# Substitutions in a minibinder against an actinomycete polyketide cyclase/dehydrase

Target sequence: MTRRLAHRGHTEAFADAPPEVVFEIISDVTRVGEWSHECRGAHWVGPEKAAAPGVRFRGTNKSGIYLWSRSCVFTVVEPPHVLVWKTRGLMATFDCTEWRITLEPDGYGTRIVQTYELLRIAPGLDRFYWWLVKGHRDRRAALAEDLERLAGLAAARPRKETPDPRHLTINPSNT

Starting binder, 79 residues: NPLHEELERRTARALQAIVDAAEARPERKRQLQSLFFRLNSVESDVFDVIDDDDDDVEKLESLLEQLEEITAEAQAIAQ

Predicted starting complex, target first:
Amino acid sequence: MTRRLAHRGHTEAFADAPPEVVFEIISDVTRVGEWSHECRGAHWVGPEKAAAPGVRFRGTNKSGIYLWSRSCVFTVVEPPHVLVWKTRGLMATFDCTEWRITLEPDGYGTRIVQTYELLRIAPGLDRFYWWLVKGHRDRRAALAEDLERLAGLAAARPRKETPDPRHLTINPSNT
Amino acid sequence: NPLHEELERRTARALQAIVDAAEARPERKRQLQSLFFRLNSVESDVFDVIDDDDDDVEKLESLLEQLEEITAEAQAIAQ
């Protein structure tokens, strides 16, 4: 029996939307509460209000009745395909997780791939977290639900059309 | 700010005290879960004050006291 966290995880979903639409959602940290199972919301830290390498944000998480926050920093931002961030630990000597989302074109839609890697964890803390927080032992099922919710958000976006001259007859101001 | 450095040290000490208590008294898991999530909440406040370079002494001292209370409670659980 292993009593260690899964140090890596890989989860995929398909969105019926182009990568640019999905990227707009994931790169706006203020929208994370719309799709994440654990993060209720987030805000930008410092003067920058858009995702770029080195830009910081703080997420507020919930599990049951417990709330906590984690500071994070973007490390890779390559629109519309790659977004990477990691937890920025005060206690970086204890634990640090790297998160990656990649968006690959798949027909007219997007293959969303999310991975995580526990880059660092202090001696003994791995077993402690495994023992303490069952949901963190293997995050893949919860992340699969997150990606399905994200896919739903992307697919439900309001459609914009350039007016077709043949459809101008629906313009109520033609008098 | 020297109070910011002390906040970091006390956060680390509180976490270690909880881990030690879990090794000593694993049957007290529910108390330790509650204490750990309380520490996480305080830790988020510590991140906020350090990132904002907040020097409000009453706020900083309140956080220091909360961290010391968590450490003491973990030590009591460990006995």
């Amino acid at each position: 029996m292993t009593r260690r966290l899964a140090h890596r995880g890989h989860t995929e979903a398909f969105a019926d939307a182009p990568p640019e639409v999905v990227f707009e959602i994931i790169s706006d940290v203020t929208r994370v509460g719309e799709w994440s199972h654990e993060c209720r919301g987030a805000h930008w830290v410092g003067p920058e209000k858009a995702a770029a390498p080195g830009v910081r944000f703080r997420g507020t998480n919930k599990s049951g009745i417990y709330l906590w926050s984690r500071s994070c920093v973007f490390t890779v931002v390559e629109p519309p395909h790659v977004l990477v961030w990691k937890t920025r630990g005060l206690m970086a000597t204890f634990d640090c997780t790297e998160w990656r989302i990649t968006l690959e074109p798949d027909g007219y839609g997007t293959r969303i791939v999310q991975t995580y890697e526990l880059l660092r964890i202090a001696p003994g803390l791995d077993r402690f977290y495994w023992w303490l927080v069952k949901g963190h032992r293997d995050r893949r099922a919860a992340l699969a639900e997150d990606l399905e919710r994200l896919a739903g958000l992307a697919a439900a976006r309001p459609r914009k059309e350039t007016p077709d001259p043949r459809h101008l007859t629906i313009n109520p101001s033609n008098t | 700010n020297p109070l910011h450095e002390e906040l970091e040290r006390r956060t680390a000490r509180a976490l270690q005290a909880i881990v030690d208590a879990a090794e000593a008294r694993p049957e007290r898991k529910r108390q330790l879960q509650s204490l750990f999530f309380r520490l996480n909440s305080v830790e988020s406040d510590v991140f906020d004050v350090i990132d904002d370079d907040d020097d409000d002494v009453e706020k900083l001292e309140s956080l220091l006291e909360q961290l010391e209370e968590i450490t003491a409670e973990a030590q009591a659980i460990a006995q």

The site on this polyketide cyclase/dehydrase combined a hydrophobic helical surface (Leu90, Met91, Phe94, Leu125, Phe128, Tyr129, Trp131, Leu132) with strands carrying Tyr66, Trp68, Ser69 and Ser71. Arg56, Arg58 and the loop residue Arg88 formed a basic patch. The binder's helix 1 lay against the hydrophobic surface, while helix 2 ran from Trp131 across to the arginines.

No experiment backs these structures or binding outcomes; all were computed. Each mutant was compared with its parent, the best design up to that point.

## Glu43→Ala + Phe47→Tyr

Provided Glu43→Ala + Phe47→Tyr was present, the binder's hold was predicted to stay about the same. In helix 2, Phe47 had packed against target Arg88, Gly89 and Leu90, whereas Tyr47 lay against Met91 and hydrogen-bonded to the backbone of Met91 and Ala92. Ala43 gave up the glutamate's packing on Met91 and only grazed Leu90. Gains and losses may have cancelled, and the starting design remained the parent.

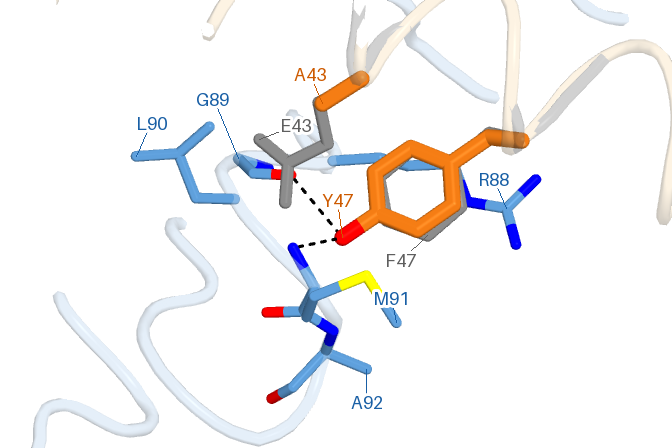
Phe47→Tyr + Glu43→Ala near target Arg88 to Ala92, with the old binder overlaid on the new pose, old side chains gray, new ones orange and target residues blue. These views use one predicted model apiece and draw its polar contacts as dashes; the description keeps to bonds found in a majority of the models.

## Phe37→Gly + Phe47→Met

Phe37→Gly + Phe47→Met likely favored complex formation, and strongly. Met47 kept the phenylalanine's partners, while Gly37 in helix 2 barely reached target Tyr66 and Trp68, where Phe37 had packed. Elsewhere, binder Pro26 gained packing with Trp131 and Arg30 with Ile65, and Ser44 hydrogen-bonded to Ser71. Removing a bulky ring may have let the helix settle better, though neither substitution was tested alone. This mutant became the parent.

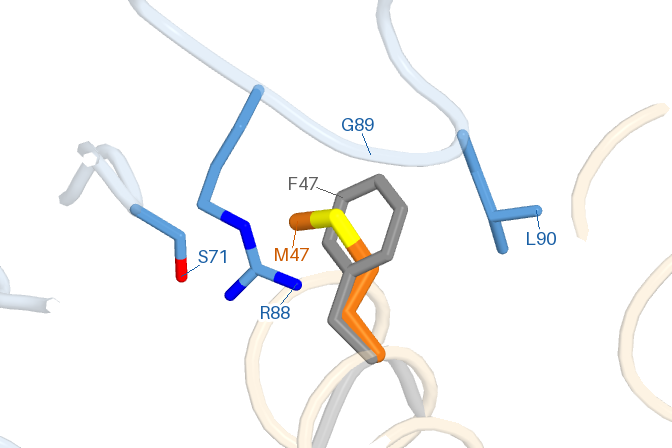
Phe47→Met beside target Ser71, Arg88, Gly89 and Leu90, with the old binder overlaid.

## Thr11→Val + Gly37→Leu

Thr11→Val + Gly37→Leu was expected to weaken binding greatly. Val11 in helix 1 kept target Leu90 but lost Phe94. Leu37 packed against Tyr66, yet the binder's recently gained Pro26 and Arg30 contacts vanished. Both had also been absent with Phe37, suggesting that bulk at 37 propped this end of the helix away from the target. The pair was dropped.

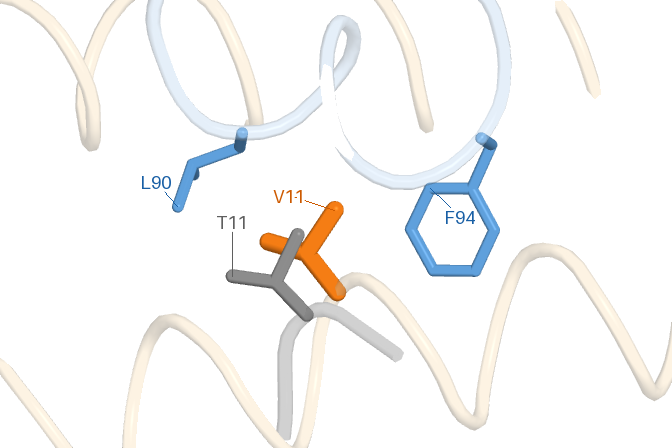
Thr11→Val next to target Leu90 and Phe94.

## Gln33→Glu + Ser44→Phe

With Gln33→Glu + Ser44→Phe present, the modelled hold loosened. Gln33 in helix 2 had hydrogen-bonded to the backbone of target Leu132; glutamate, lacking the amide donor, kept only the packing. Phe44 traded serine's bond to Ser71 for a backbone bond to Arg58 and packing on Thr60, Leu67, Trp68 and Ser69. The pose shifted, however, and binder Pro26 and Arg30 lost their contacts. The parent stayed.

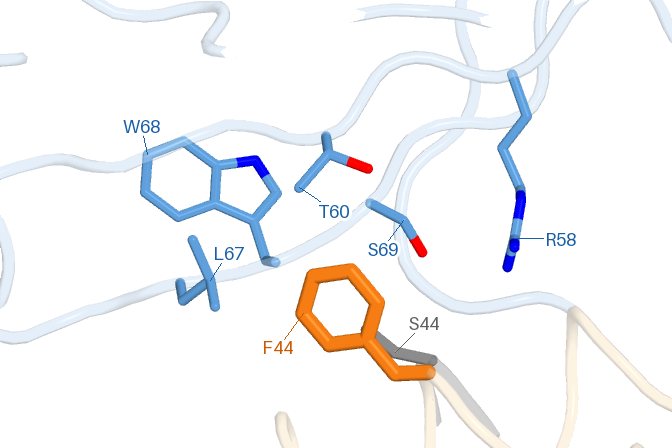
Ser44→Phe among target Arg58, Thr60, Leu67, Trp68 and Ser69, with the old binder overlaid.

## Glu23→Ala + Gln33→Lys

Glu23→Ala + Gln33→Lys likely disfavored complex formation. Glu23 in helix 1 had only brushed target Arg127, and alanine made no lasting contact. Lys33 still packed against Tyr66 and Leu132, but the backbone hydrogen bond was gone. Lysine can donate such bonds, so glutamine's length and geometry may have mattered too. Neither substitution was kept.

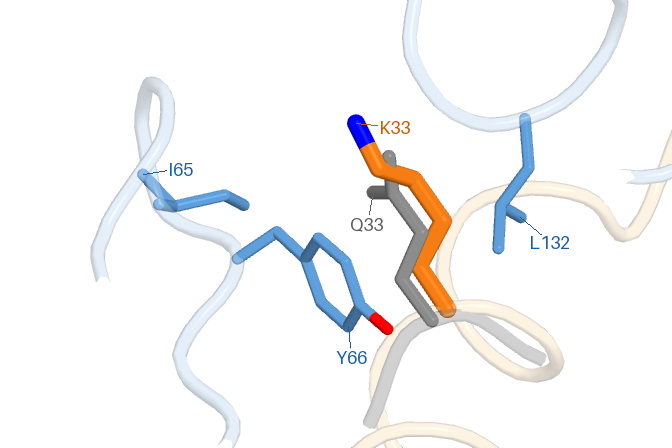
Gln33→Lys beside target Ile65, Tyr66 and Leu132.

## Leu32→Lys + Glu43→Asp

Leu32→Lys + Glu43→Asp was expected to weaken binding sharply. Leu32 in helix 2 had packed against target Trp131, which lysine hardly reached. Binder Ala22 and Pro26 also lost that ring, and Lys29 lost its bond to the Trp131 backbone. Asp43 packed on Met91 in place of Leu90. The disruption around the tryptophan seemed the likelier cause, and the mutant was discarded.

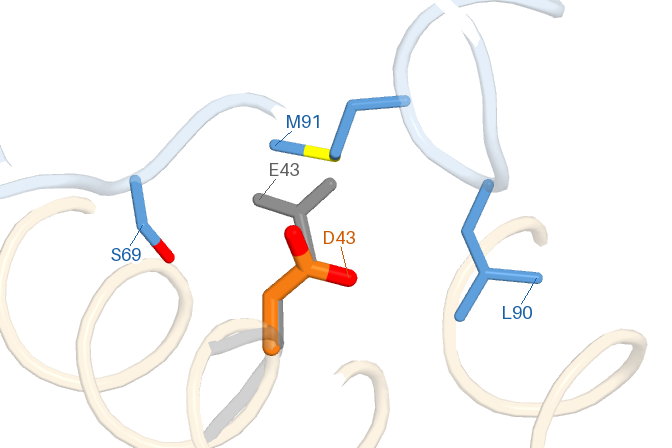
Glu43→Asp near target Ser69, Leu90 and Met91, with the old binder overlaid.

## Gln33→Glu + Asp52→Phe

Provided Gln33→Glu + Asp52→Phe was present, the hold was predicted to loosen. Glu33 lost both the bond to target Leu132 and the packing on Tyr66. Asp52 in helix 2 had formed a salt bridge with Arg56, whereas phenylalanine merely skimmed the target's Val45 and Gly46. Either loss could explain the result, and the parent was unchanged.

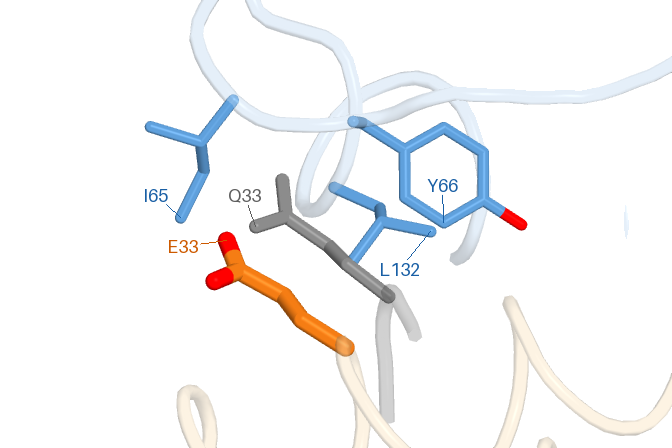
Gln33→Glu with target Ile65, Tyr66 and Leu132.

## Glu43→Ala + Met47→Glu

Glu43→Ala + Met47→Glu likely favored complex formation. Glu47 still packed against target Gly89 and Leu90, and added hydrogen bonds to Ser71 and the backbone of Leu90 and Met91. Ala43 packed on Met91. Binder Ser44 lost its bond to Ser71, and Asp45 and Asp48 lost salt bridges to Arg58 and Arg56, respectively.

A carboxylate plausibly suited these donors and the nearby arginines better than methionine did. Ala43 had brought no net gain alongside Tyr47, which pointed toward Glu47 without isolating it. Both substitutions entered the parent.

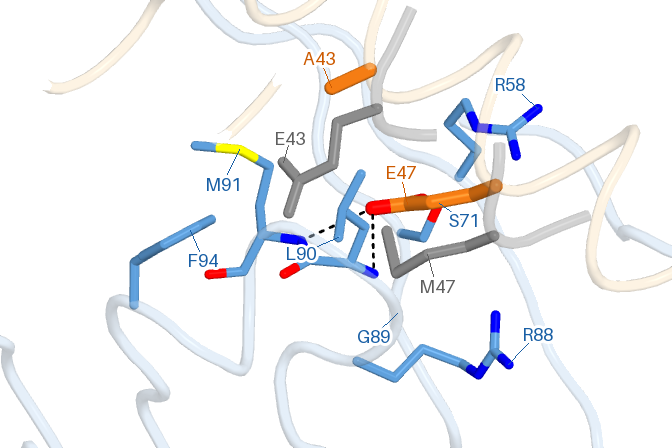
Met47→Glu + Glu43→Ala amid target Arg58, Ser71, Arg88 to Met91 and Phe94.

## Gln33→Ile + Phe36→Leu

Gln33→Ile + Phe36→Leu was expected to weaken binding by a wide margin. Phe36 in helix 2 had reached target Tyr66, Met91, Phe128, Tyr129 and Leu132; the smaller leucine lost Met91 and Leu132. Ile33 found new hydrophobic partners but could not hydrogen-bond to Leu132, and binder Lys29 lost its bond to Trp131. Hydrophobicity alone apparently did not replace the ring and the amide, so the parent stood.

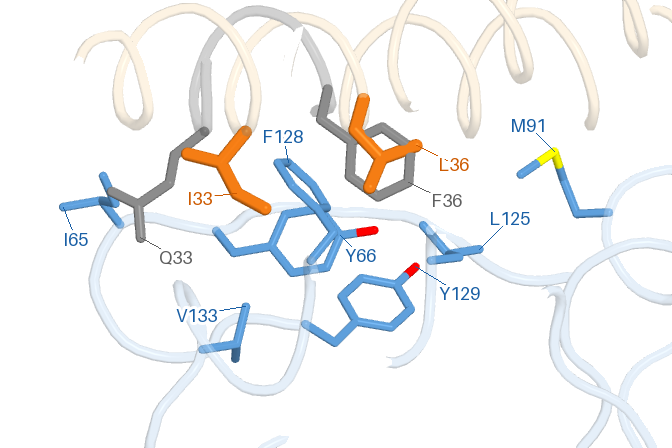
Phe36→Leu + Gln33→Ile among target Ile65, Tyr66, Met91, Leu125, Phe128, Tyr129 and Val133.

## Lys29→Ile + Asp48→His

With Lys29→Ile + Asp48→His present, the predicted hold loosened considerably. Lys29 in helix 2 had packed against target Trp131 and Leu132 and hydrogen-bonded to the Trp131 backbone, despite lying near the like charges of Lys134 and Arg137. Isoleucine packed on Phe128 instead. Further along, His48 gave up aspartate's salt bridge to Arg58. Relief from charge repulsion apparently did not cover these losses, and the pair was rejected.

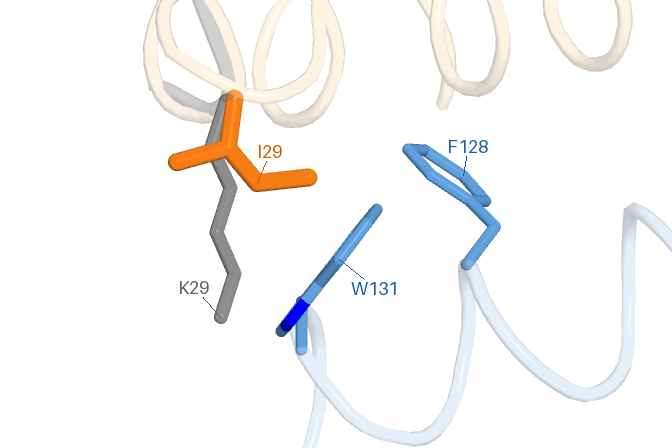
Lys29→Ile near target Phe128 and Trp131, with the old binder overlaid.

## Leu32→Glu + Phe36→Gly

Leu32→Glu + Phe36→Gly likely disfavored complex formation severely. The complex could not be modelled reliably, so no new contacts could be read. Putting a charge beside target Trp131 while removing the ring from the hydrophobic center probably stripped away too much nonpolar packing. The parent was retained.

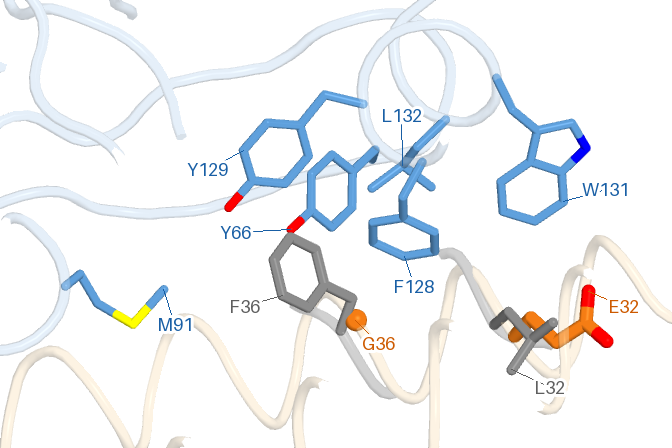
Phe36→Gly + Leu32→Glu with target Tyr66, Met91, Phe128, Tyr129, Trp131 and Leu132.

## Glu8→Pro + Asn40→Gln

Glu8→Pro + Asn40→Gln was expected to improve binding. Pro8 in helix 1 packed on target Leu90 as glutamate had. Gln40 in helix 2 kept asparagine's hydrogen bond to Tyr66 and its packing on Trp68. These unchanged contacts did not explain the gain, although a nonpolar ring might suit Leu90 better than an acid. This mutant became the parent, and in its model Glu47 formed salt bridges with target Arg58 and Arg88.

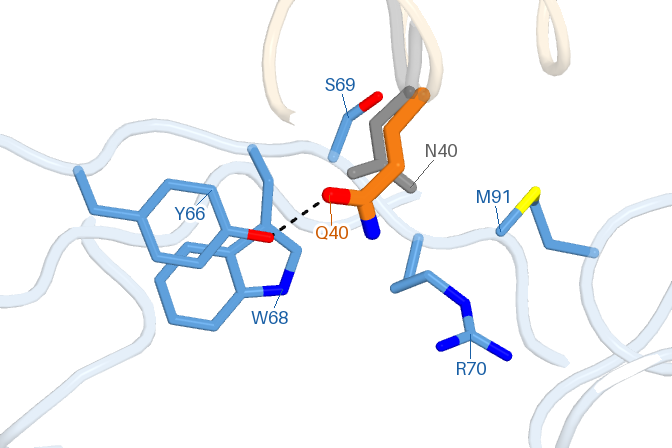
Asn40→Gln beside target Tyr66, Trp68, Ser69, Arg70 and Met91.

## Glu6→Arg + Glu47→Met

Provided Glu6→Arg + Glu47→Met was present, the hold was predicted to loosen greatly. Position 6 in helix 1 made no stable target contact either way. Met47 packed on Gly89 and Leu90 but forfeited the salt bridges and the Ser71 bond. The pose moved, and binder Pro8, Thr11 and Ala12 lost their packing on Leu90 or Phe94. Methionine had served in an earlier parent, but this one seemed to depend on the carboxylate, though Arg6 could have contributed. The parent stayed.

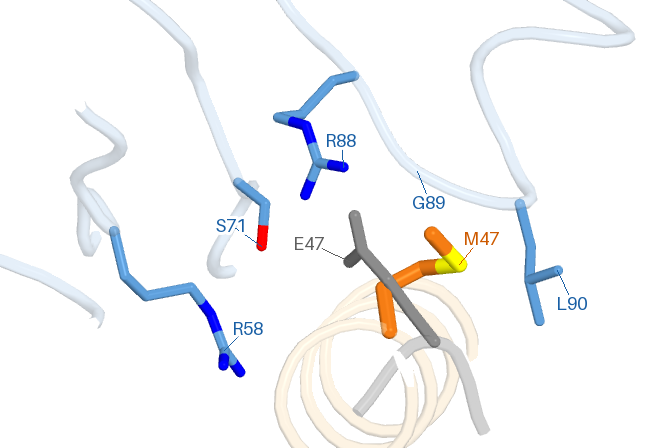
Glu47→Met near target Arg58, Ser71, Arg88, Gly89 and Leu90.

## Pro26→Tyr + Glu47→Lys

Pro26→Tyr + Glu47→Lys likely disfavored complex formation heavily, and no trustworthy pose emerged. Pro26, in the loop between the binder's helices, had rested against target Trp131. Tyrosine may have altered that turn, while Lys47 presumably faced repulsion from the arginines that glutamate had paired with. Neither was carried forward.

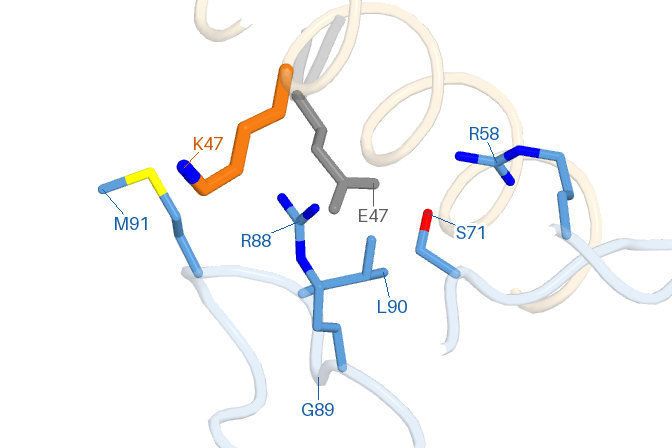
Glu47→Lys with target Arg58, Ser71 and Arg88 to Met91.

## Pro26→Glu + Arg30→Met

Pro26→Glu + Arg30→Met was expected to weaken binding drastically, again without a dependable model of the complex. In the parent, Pro26 had packed on target Trp131 and Arg30, in helix 2, on Ile65. Methionine could in principle pack against isoleucine, so losing the rigid, nonpolar proline was the more plausible cause. The mutant was set aside.

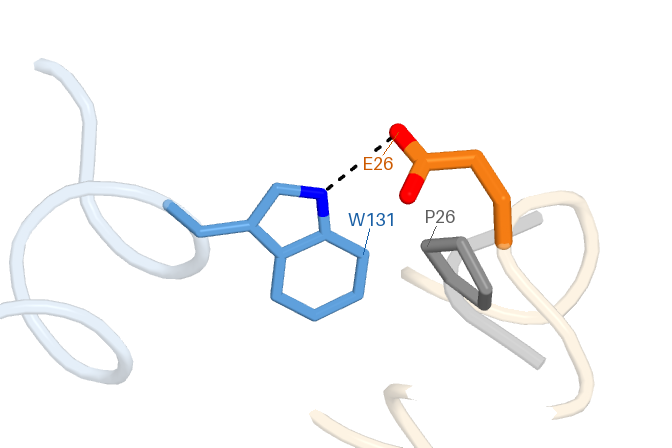
Pro26→Glu beside target Trp131.

## Thr11→Glu + Gln33→Glu

With Thr11→Glu + Gln33→Glu present, the computed hold loosened markedly. Glu11 kept target Leu90 and added packing and a backbone hydrogen bond at Met91. Glu33 gained Ile65 but again lacked the bond to Leu132. The extra contacts did not account for so large a drop; the cost of burying carboxylates against nonpolar residues might have. The parent was kept.

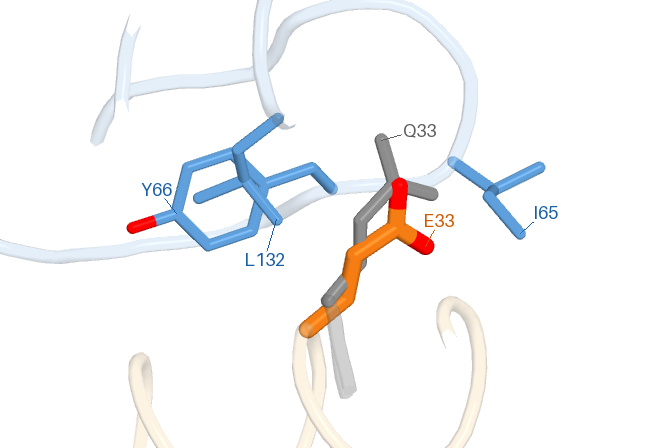
Gln33→Glu against target Ile65, Tyr66 and Leu132.

## Pro8→Lys + Leu15→Ala

Pro8→Lys + Leu15→Ala likely disfavored complex formation. Lys8 still packed on target Leu90. Leu15 in helix 1 had packed against Phe94 and Leu125, but alanine made no persistent contact, and binder Phe36 lost Met91. A gap in the hydrophobic packing was the simplest explanation, and the pair was dropped.

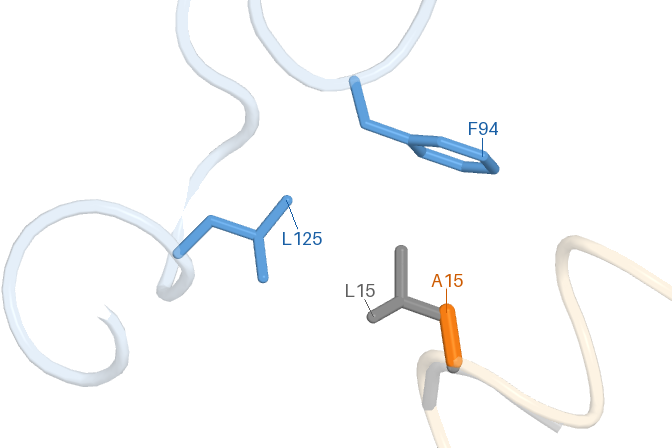
Leu15→Ala near target Phe94 and Leu125.

## Lys29→Glu + Leu32→Lys

Lys29→Glu + Leu32→Lys was expected to weaken binding substantially. Glu29 might have complemented target Lys134, but it only grazed that residue and Trp131, and the backbone hydrogen bond disappeared. Lys32 lost the tryptophan and scarcely reached Leu132. Binder Ala22 also left Trp131, and Pro8 left Leu90. As with earlier substitutions here, the fit around the tryptophan seemed to unravel, and the parent remained.

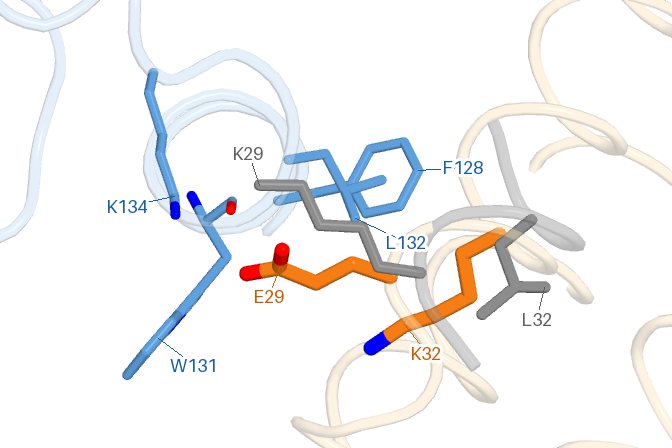
Lys29→Glu + Leu32→Lys around target Phe128, Trp131, Leu132 and Lys134.

## The final design and what the target wants

The best design carried Glu8→Pro + Phe37→Gly + Asn40→Gln + Glu43→Ala + Phe47→Glu. It was predicted to bind far better than the start, with a confidently modelled interface.

Final sequence: NPLHEELPRRTARALQAIVDAAEARPERKRQLQSLFGRLQSVASDVEDVIDDDDDDVEKLESLLEQLEEITAEAQAIAQ

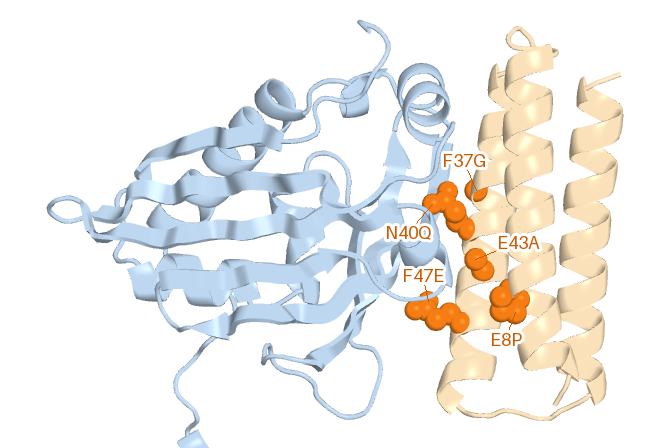
The final complex, with the target pale blue, the binder pale orange and side chains that differ from the start as orange spheres.

Because substitutions came in pairs, the preferences at single positions remain inferences. On the hydrophobic surface, the predictions favored a large aromatic at binder position 36 and leucine at 15, with Ile18 and Val19 covering target Phe128. Around target Trp131, they favored the compact nonpolar group of binder Ala22, Pro26 and Leu32. Beside it, Lys29 and Gln33 supplied hydrogen bonds to the backbone of Trp131 and Leu132, and every mutant that replaced either fared worse.

Across the strands, the predictions favored glycine at binder position 37, an amide at 40 and small side chains at 43 and 44. At the basic patch they favored acids, with binder Glu47, Asp48 and Asp51 pairing with target Arg56, Arg58 and Arg88.

They argued against bulk at binder positions 37 and 44, charge at 11 or 32, shrinking 15 or 36, replacing Pro26, and giving up the carboxylate at 47. New contacts did not make up for losing the fit around target Trp131 and Leu132.